Researcher: Which surface does this nanobody cover on its target, the nucleoid-associated protein YbaB from Nocardia?

Modeller: It covers a strand and the neighbouring helices, a largely hydrophobic patch with acidic residues along its edges. All structures and outcomes here are computed, and none is confirmed by experiment.

Researcher: The target sequence is: MVTDFAALEADATAQIHRMRRLAEDIAAIKVDHTSDDATVTAVVDGAGRLLDLRLTEGISRLSPTEFDSAVVTAASVAAQRALAVRGGLVEDFNSKVNKQQQGEQ

The starting nanobody is: EVQLVESGGGLVQPGGSLRLSCAASGGTSRVYIMGWFRQAPGKEREFVAAISSGNGNTAYADSVKGRFTISADNSKNTAYLQMNSLKPEDTAVYYCAKFDSFSGGDWGQGTLVTVSS

This is the structural model for those sequences.
Amino acid sequence: MVTDFAALEADATAQIHRMRRLAEDIAAIKVDHTSDDATVTAVVDGAGRLLDLRLTEGISRLSPTEFDSAVVTAASVAAQRALAVRGGLVEDFNSKVNKQQQGEQ
Amino acid sequence: EVQLVESGGGLVQPGGSLRLSCAASGGTSRVYIMGWFRQAPGKEREFVAAISSGNGNTAYADSVKGRFTISADNSKNTAYLQMNSLKPEDTAVYYCAKFDSFSGGDWGQGTLVTVSS
């Protein structure tokens, strides 16, 4: 039996605010990665989607295959890092939800 | 499927100018690099110039700086290479290429540029 409907409503409202903050934090994720040879920098968002590719003068020394590899690798590493950041935010959120549910006993 | 079509090659005298075009069709990426490479007979394909679709950032091979200019018209999905002060050593087949984060580069069939007196 629920002993306080106002307390349940307040808890639900708090969870909505926490979910909104998580969504805002995920939306604010922006990660860049520069290739080891400093030729390409990729910028990605929290979903790993490519936002920008930046070139340096060093790319003039690359063969076509090296150029392709530099682009793909920079984007892939940036995406991996962005998804790791997102994963940490989600894990932190899930941990707080679990503690709140247990603490309400 | 990405398709790239180069045009604008031809025969020109030393000191002359040419403008190459690369029209792209297909593909789903909004952020990519369009580049020009060239291959002279008996040599490996080498970098000439590139432009990023994101911020318009450009890069050039040392041998063409000050003479060649890369640009893009995103409304036409077309990249351009303006080649000025052409020299016999610029003679090559010029290839357009498109690079993105998901697949190996896509290449056109090439357009021949011959610089000869």

Numbering is sequential along each chain, with no antibody scheme. The opening round swaps the binder's valine 31 to phenylalanine. In CDR1, Val31 rests against target residues Leu50, Leu51, Asp52 and Leu53. Is the binder then less effective?

Modeller: Yes, it is predicted to be less effective. Phe31 loses Leu53, and the binder's Asn57 stops packing against target Leu55. The ring is probably too bulky to sit close to the strand.

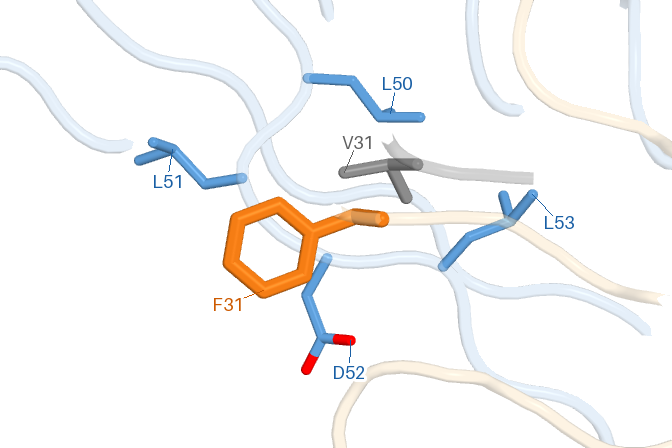
Valine 31 to phenylalanine beside Leu50, Leu51, Asp52 and Leu53, with the old side chain gray, the new one orange and target residues blue. Only one of the repeated predictions is pictured each time, with dashes for its possible hydrogen bonds; the text goes by what most predictions agree on, which may be fewer bonds.

Researcher: Ile33, also in CDR1, contacts the target's Leu53, Leu55 and Phe67. Would isoleucine 33 to tryptophan strengthen the grip?

Modeller: No, the predicted grip is far weaker. No reliable binding arrangement emerges, so contacts cannot be read. Presumably this hydrophobic spot has no room for an indole.

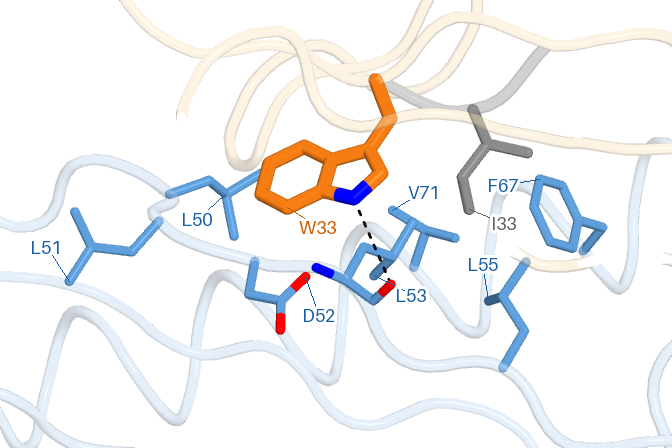
Isoleucine 33 to tryptophan, with target Leu53, Leu55, Phe67 and Val71 among the residues shown.

Researcher: Gly54 in CDR2 only grazes target Asp52. Does glycine 54 to serine make the binder stickier?

Modeller: Yes, stickier in the prediction, and this becomes the parent sequence. Ser54 packs against Asp52 and hydrogen-bonds to it and to the target's Leu53 backbone. The binder's Asn55 also bonds to that backbone, while its Ala59 leaves target Leu55. A small side chain may fill a gap and steady the loop.

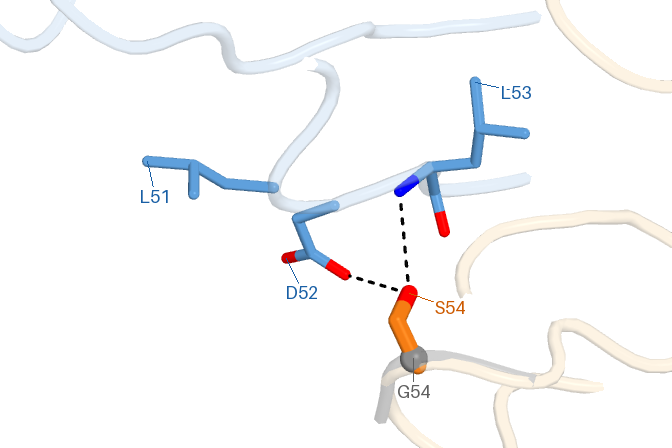
Glycine 54 to serine beside target Leu51, Asp52 and Leu53.

Researcher: Ala59 in CDR2 now rests on target Ile59. Does alanine 59 to histidine leave the binder less effective?

Modeller: Yes, less effective, as modelled. His59 keeps Ile59, reaches target Thr56 and Leu55, and hydrogen-bonds to the Leu55 backbone. But the binder's Asn57 loses both its bond and its packing there, so histidine seems to displace a better-placed neighbour.

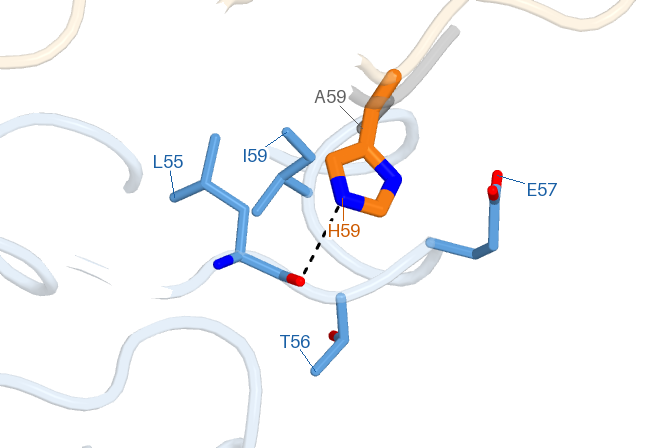
Alanine 59 to histidine near target Leu55, Thr56, Glu57 and Ile59.

Researcher: In CDR3, the backbone of Gly105 hydrogen-bonds to target Asp68. Would glycine 105 to alanine tighten the hold?

Modeller: No, predicted binding stays roughly where it is. Ala105 keeps the bond and adds packing on Asp68, while the binder's Phe47 and Ala59 lose target Ile59. The parent keeps glycine.

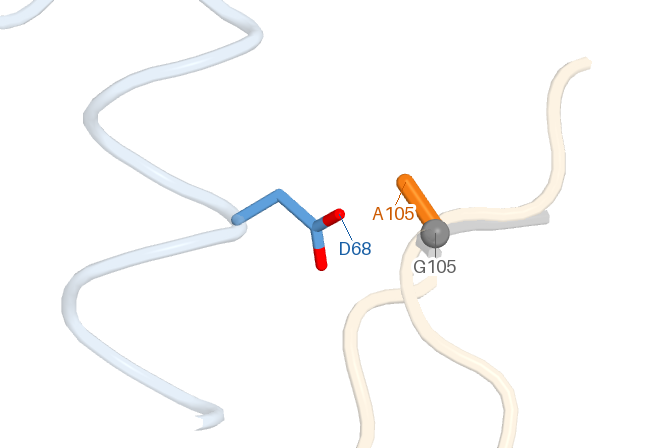
Glycine 105 to alanine beside target Asp68.

Researcher: With the same glycine bonded to Asp68, is the binder stickier after glycine 105 to serine?

Modeller: No, it is computed to be about equally sticky. Ser105 also keeps the bond and packs on Asp68. The backbone probably does the work here, leaving a choice of small side chains.

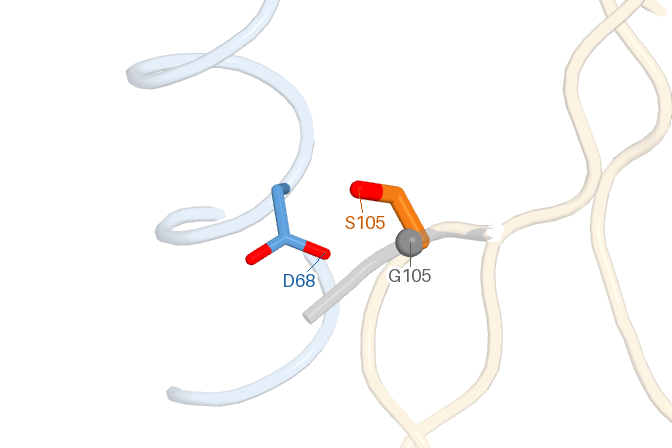
Glycine 105 to serine beside target Asp68.

Researcher: Ala50 in CDR2 lies against target Phe67. Does alanine 50 to serine reduce the binder's effectiveness?

Modeller: Yes, the predicted loss is large. Ser50 merely skims target Leu55 and Phe67, and the binder's Ala59 loses target Ile59. A hydroxyl among hydrophobic side chains likely gives up water without finding a replacement partner.

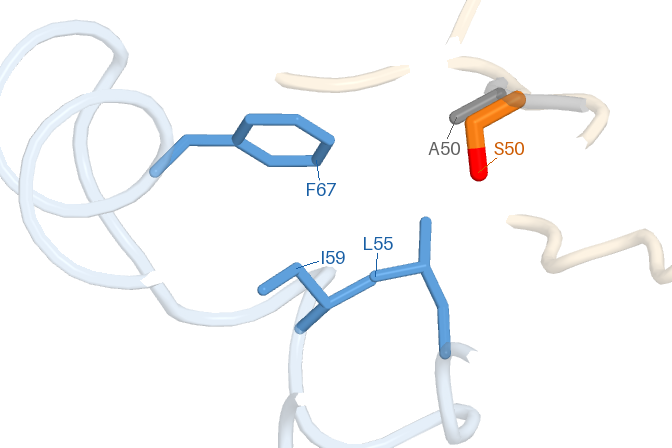
Alanine 50 to serine near target Leu55, Ile59 and Phe67.

Researcher: Asn55 in CDR2 hydrogen-bonds to the target's Asp52 and Leu53 backbone. Would asparagine 55 to tyrosine strengthen binding?

Modeller: No, it weakens the modelled grip. Tyr55 packs on target Asp52 and Arg54 and bonds to Asp52 through its backbone, but both it and the binder's Ser54 lose their bonds to Leu53. A compact amide apparently suits this strand edge better than a ring.

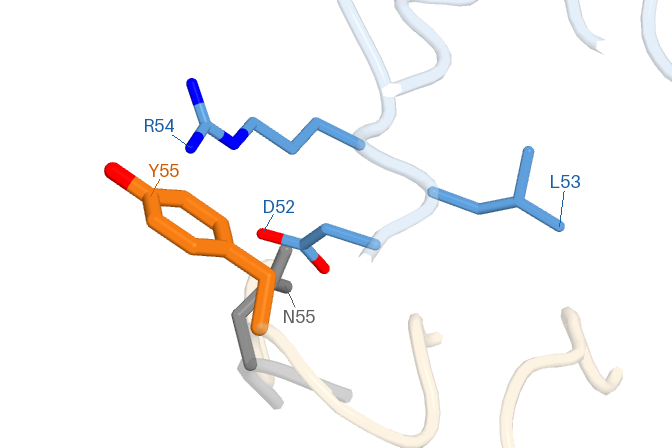
Asparagine 55 to tyrosine beside target Asp52, Leu53 and Arg54.

Researcher: Tyr32 in CDR1 just brushes target Leu53. Does tyrosine 32 to phenylalanine add stickiness?

Modeller: No, predicted stickiness is about the same. Phe32 has the same faint contact, suggesting the hydroxyl matters little to the interface.

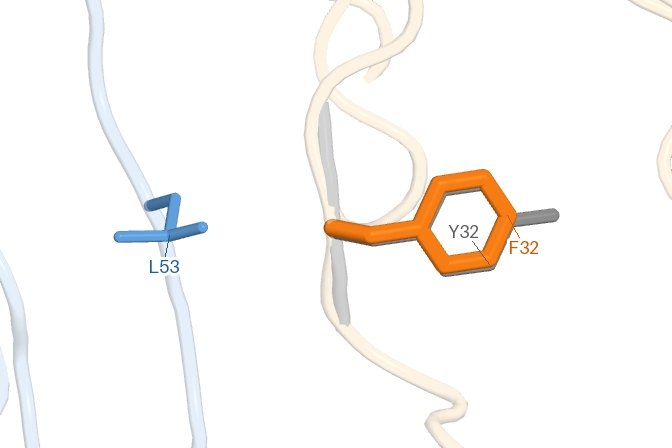
Tyrosine 32 to phenylalanine near target Leu53.

Researcher: Ser103 in CDR3 lightly touches target Val72. Is the binder less effective with serine 103 to arginine?

Modeller: No, it is expected to be equally effective. Arg103 finds no lasting partner and probably faces solvent. The binder's Phe102 picks up target Ala75 without a clear benefit, and the parent is unchanged.

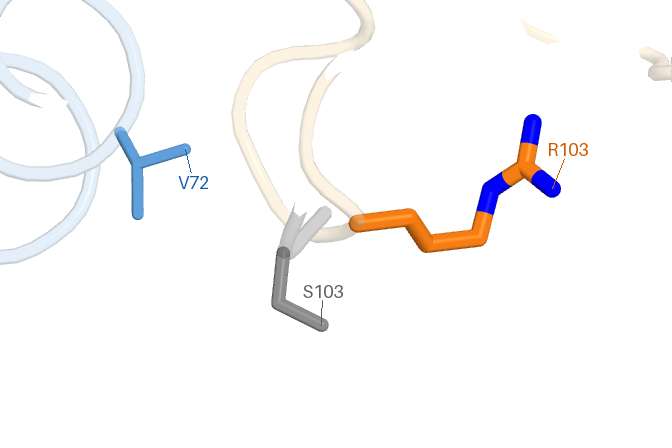
Serine 103 to arginine near target Val72.

Researcher: Ser101 in CDR3 skims the target's Leu50, Val72 and Ala75. Would serine 101 to glycine firm up the grip?

Modeller: Yes, it strengthens predicted binding and joins Ser54 in the parent sequence. Gly101 itself only brushes those residues and Val71, but the binder's Phe102 now packs on target Leu50, Ala75 and Ser76. Glycine's small size or backbone freedom likely lets the neighbouring ring settle against the helix.

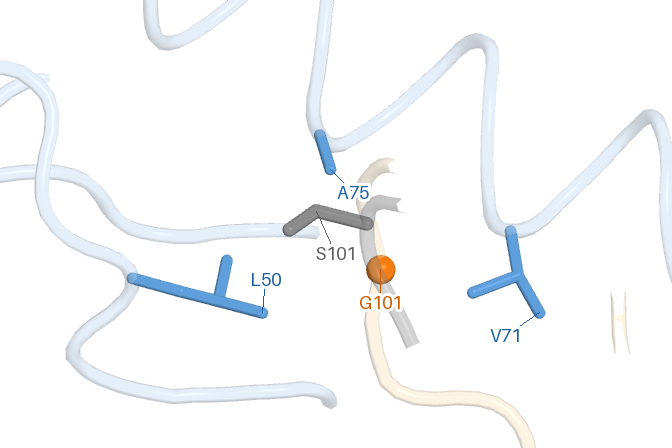
Serine 101 to glycine near target Leu50, Val71 and Ala75.

Researcher: Asp100 in CDR3 has only a glancing contact with target Leu50. Does aspartate 100 to glycine make a stickier binder?

Modeller: No, about equally sticky in the model. Gly100 remains just as marginal, so the acidic side chain seems neither to help nor to hinder.

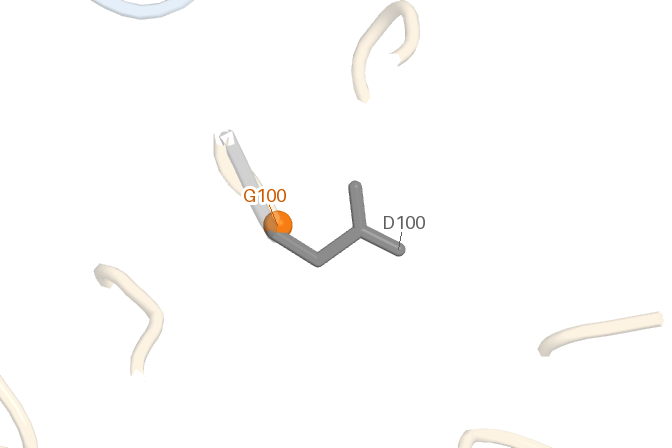
Aspartate 100 to glycine, with no target residue close enough to be drawn.

Researcher: Ser54 in CDR2 packs on target Asp52 and bonds to it and the Leu53 backbone. Does serine 54 to alanine make the binder less effective?

Modeller: No, equally effective by prediction. Ala54 loses both hydrogen bonds but still packs on Asp52. That suggests the earlier gain comes more from replacing glycine with a small side chain than from the hydroxyl. Serine stays in the parent.

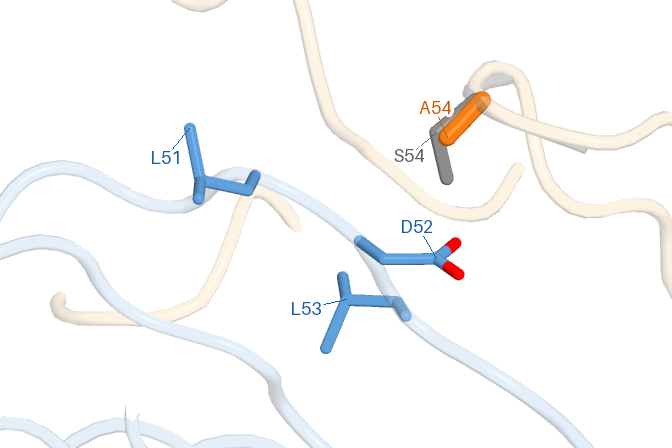
Serine 54 to alanine beside target Leu51, Asp52 and Leu53.

Researcher: Asp100 still sits at the fringe of target Leu50. Would aspartate 100 to leucine strengthen the hold?

Modeller: No, computed binding hardly moves. Leu100 makes no closer contact, so this position is probably too far out to use a hydrophobic group.

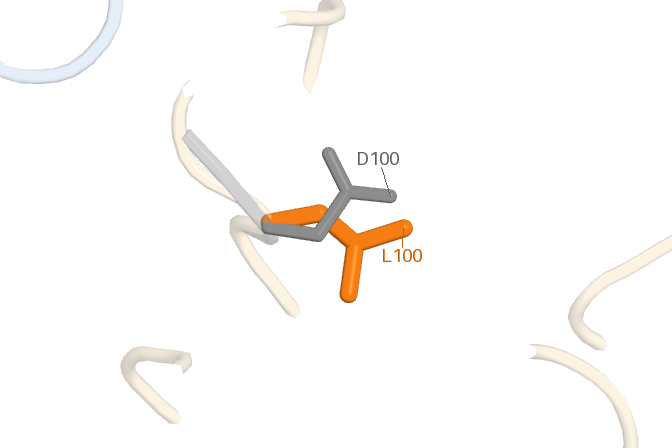
Aspartate 100 to leucine, with no target residue near enough to show.

Researcher: Gly104 in CDR3 grazes the target's Asp68 and Val72. Is the binder stickier with glycine 104 to aspartate?

Modeller: No, it is predicted to be about as sticky. Asp104 brings a negative charge close to Asp68, and the binder's Phe102 loses target Ser76. Both look unfavourable, so the contacts don't explain the level result.

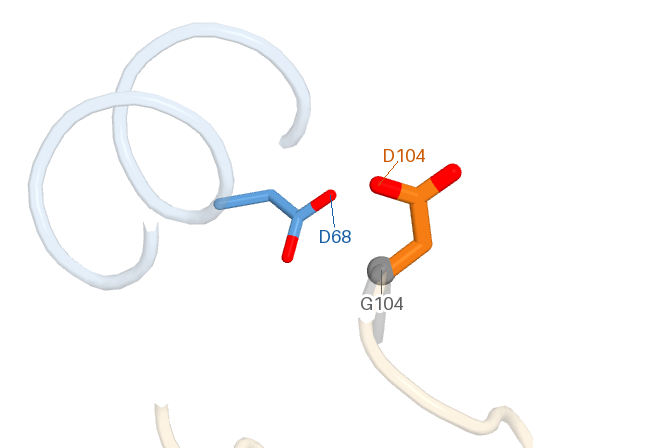
Glycine 104 to aspartate beside target Asp68.

Researcher: Phe102 in CDR3 lies across the target's Leu50, Ala75, Ser76 and Ala79. Does phenylalanine 102 to tyrosine cost the binder effectiveness?

Modeller: No, it is modelled as equally effective. Tyr102 trades that packing for a hydrogen bond to the Leu50 backbone, and the two may roughly balance.

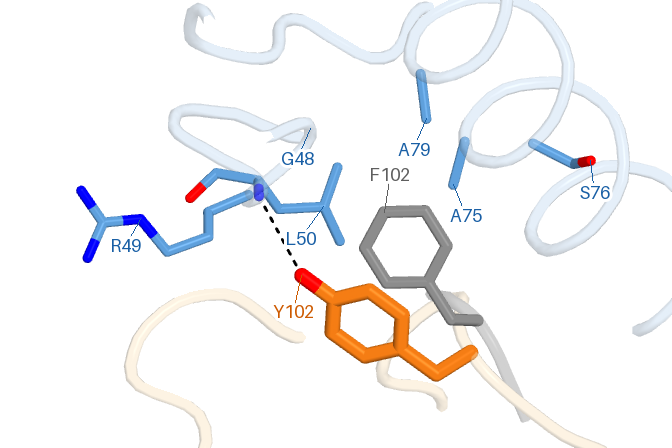
Phenylalanine 102 to tyrosine near target Leu50, Ala75, Ser76 and Ala79.

Researcher: Phe99 in CDR3 presses on the target's Phe67 and Asp68. Would phenylalanine 99 to methionine improve the grip?

Modeller: No, expected binding stays roughly level. Met99 keeps both and adds target Val71, while the binder's Phe47 and Ala50 lose Phe67. A flexible hydrophobic chain can apparently stand in for the ring.

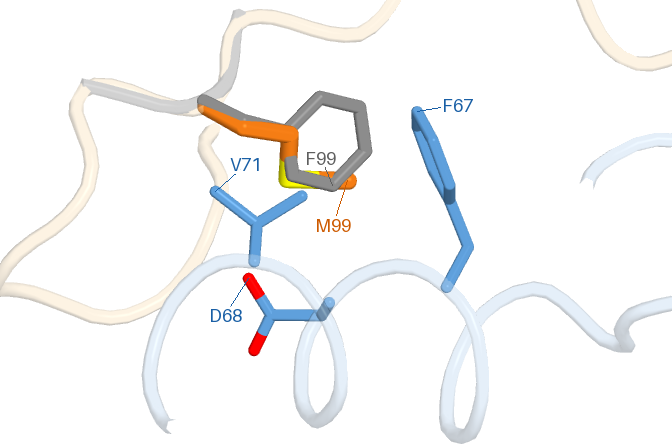
Phenylalanine 99 to methionine beside target Phe67, Asp68 and Val71.

Researcher: Ser103 now brushes the target's Asp68 and Val72. Does serine 103 to tryptophan make the binder stickier?

Modeller: No, predicted stickiness is much the same. Like arginine, Trp103 makes no consistent contact, which fits a position facing away from the target.

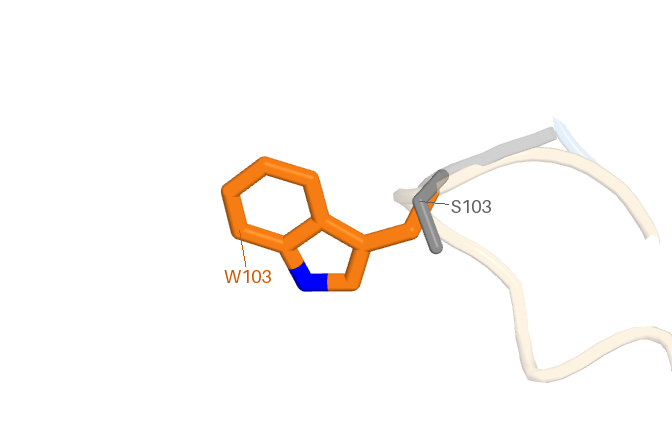
Serine 103 to tryptophan, with no target residue close enough to appear.

Researcher: Which design comes out best overall?

Modeller: The one carrying glycine 54 to serine and serine 101 to glycine. Its modelled interface is confident, and it is predicted to bind better than the start.

Its sequence is: EVQLVESGGGLVQPGGSLRLSCAASGGTSRVYIMGWFRQAPGKEREFVAAISSSNGNTAYADSVKGRFTISADNSKNTAYLQMNSLKPEDTAVYYCAKFDGFSGGDWGQGTLVTVSS

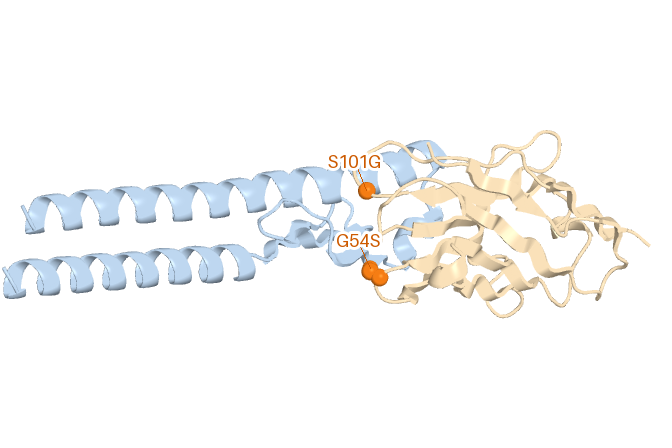
The final complex, with the target pale blue, the binder pale orange and side chains that differ from the start as orange spheres.

Researcher: What does this target want from a binder?

Modeller: The predictions favour compact hydrophobic residues over the target's Leu53, Leu55 and Phe67, supplied by the binder's Val31, Ile33 and Ala50. Along the target strand, they favour the hydrogen bonds of the binder's Ser52, Asn55 and Asn57, with serine or alanine at 54.

In CDR3, they favour phenylalanine or methionine at 99, glycine at 101 beside an aromatic at 102, and a small residue at 105 whose backbone reaches target Asp68. Binder positions 32, 100, 103 and 104 tolerate the swaps tried without gaining. In the framework, Phe37, Arg45, Phe47 and Trp107 cover the target's helical surface from Ile59 to Phe67, and Lys65 forms a salt bridge with target Glu57, though these are untested.

The predictions argue against bulky rings at binder positions 31, 55 and 59, and most strongly against tryptophan at 33 or a hydroxyl at 50.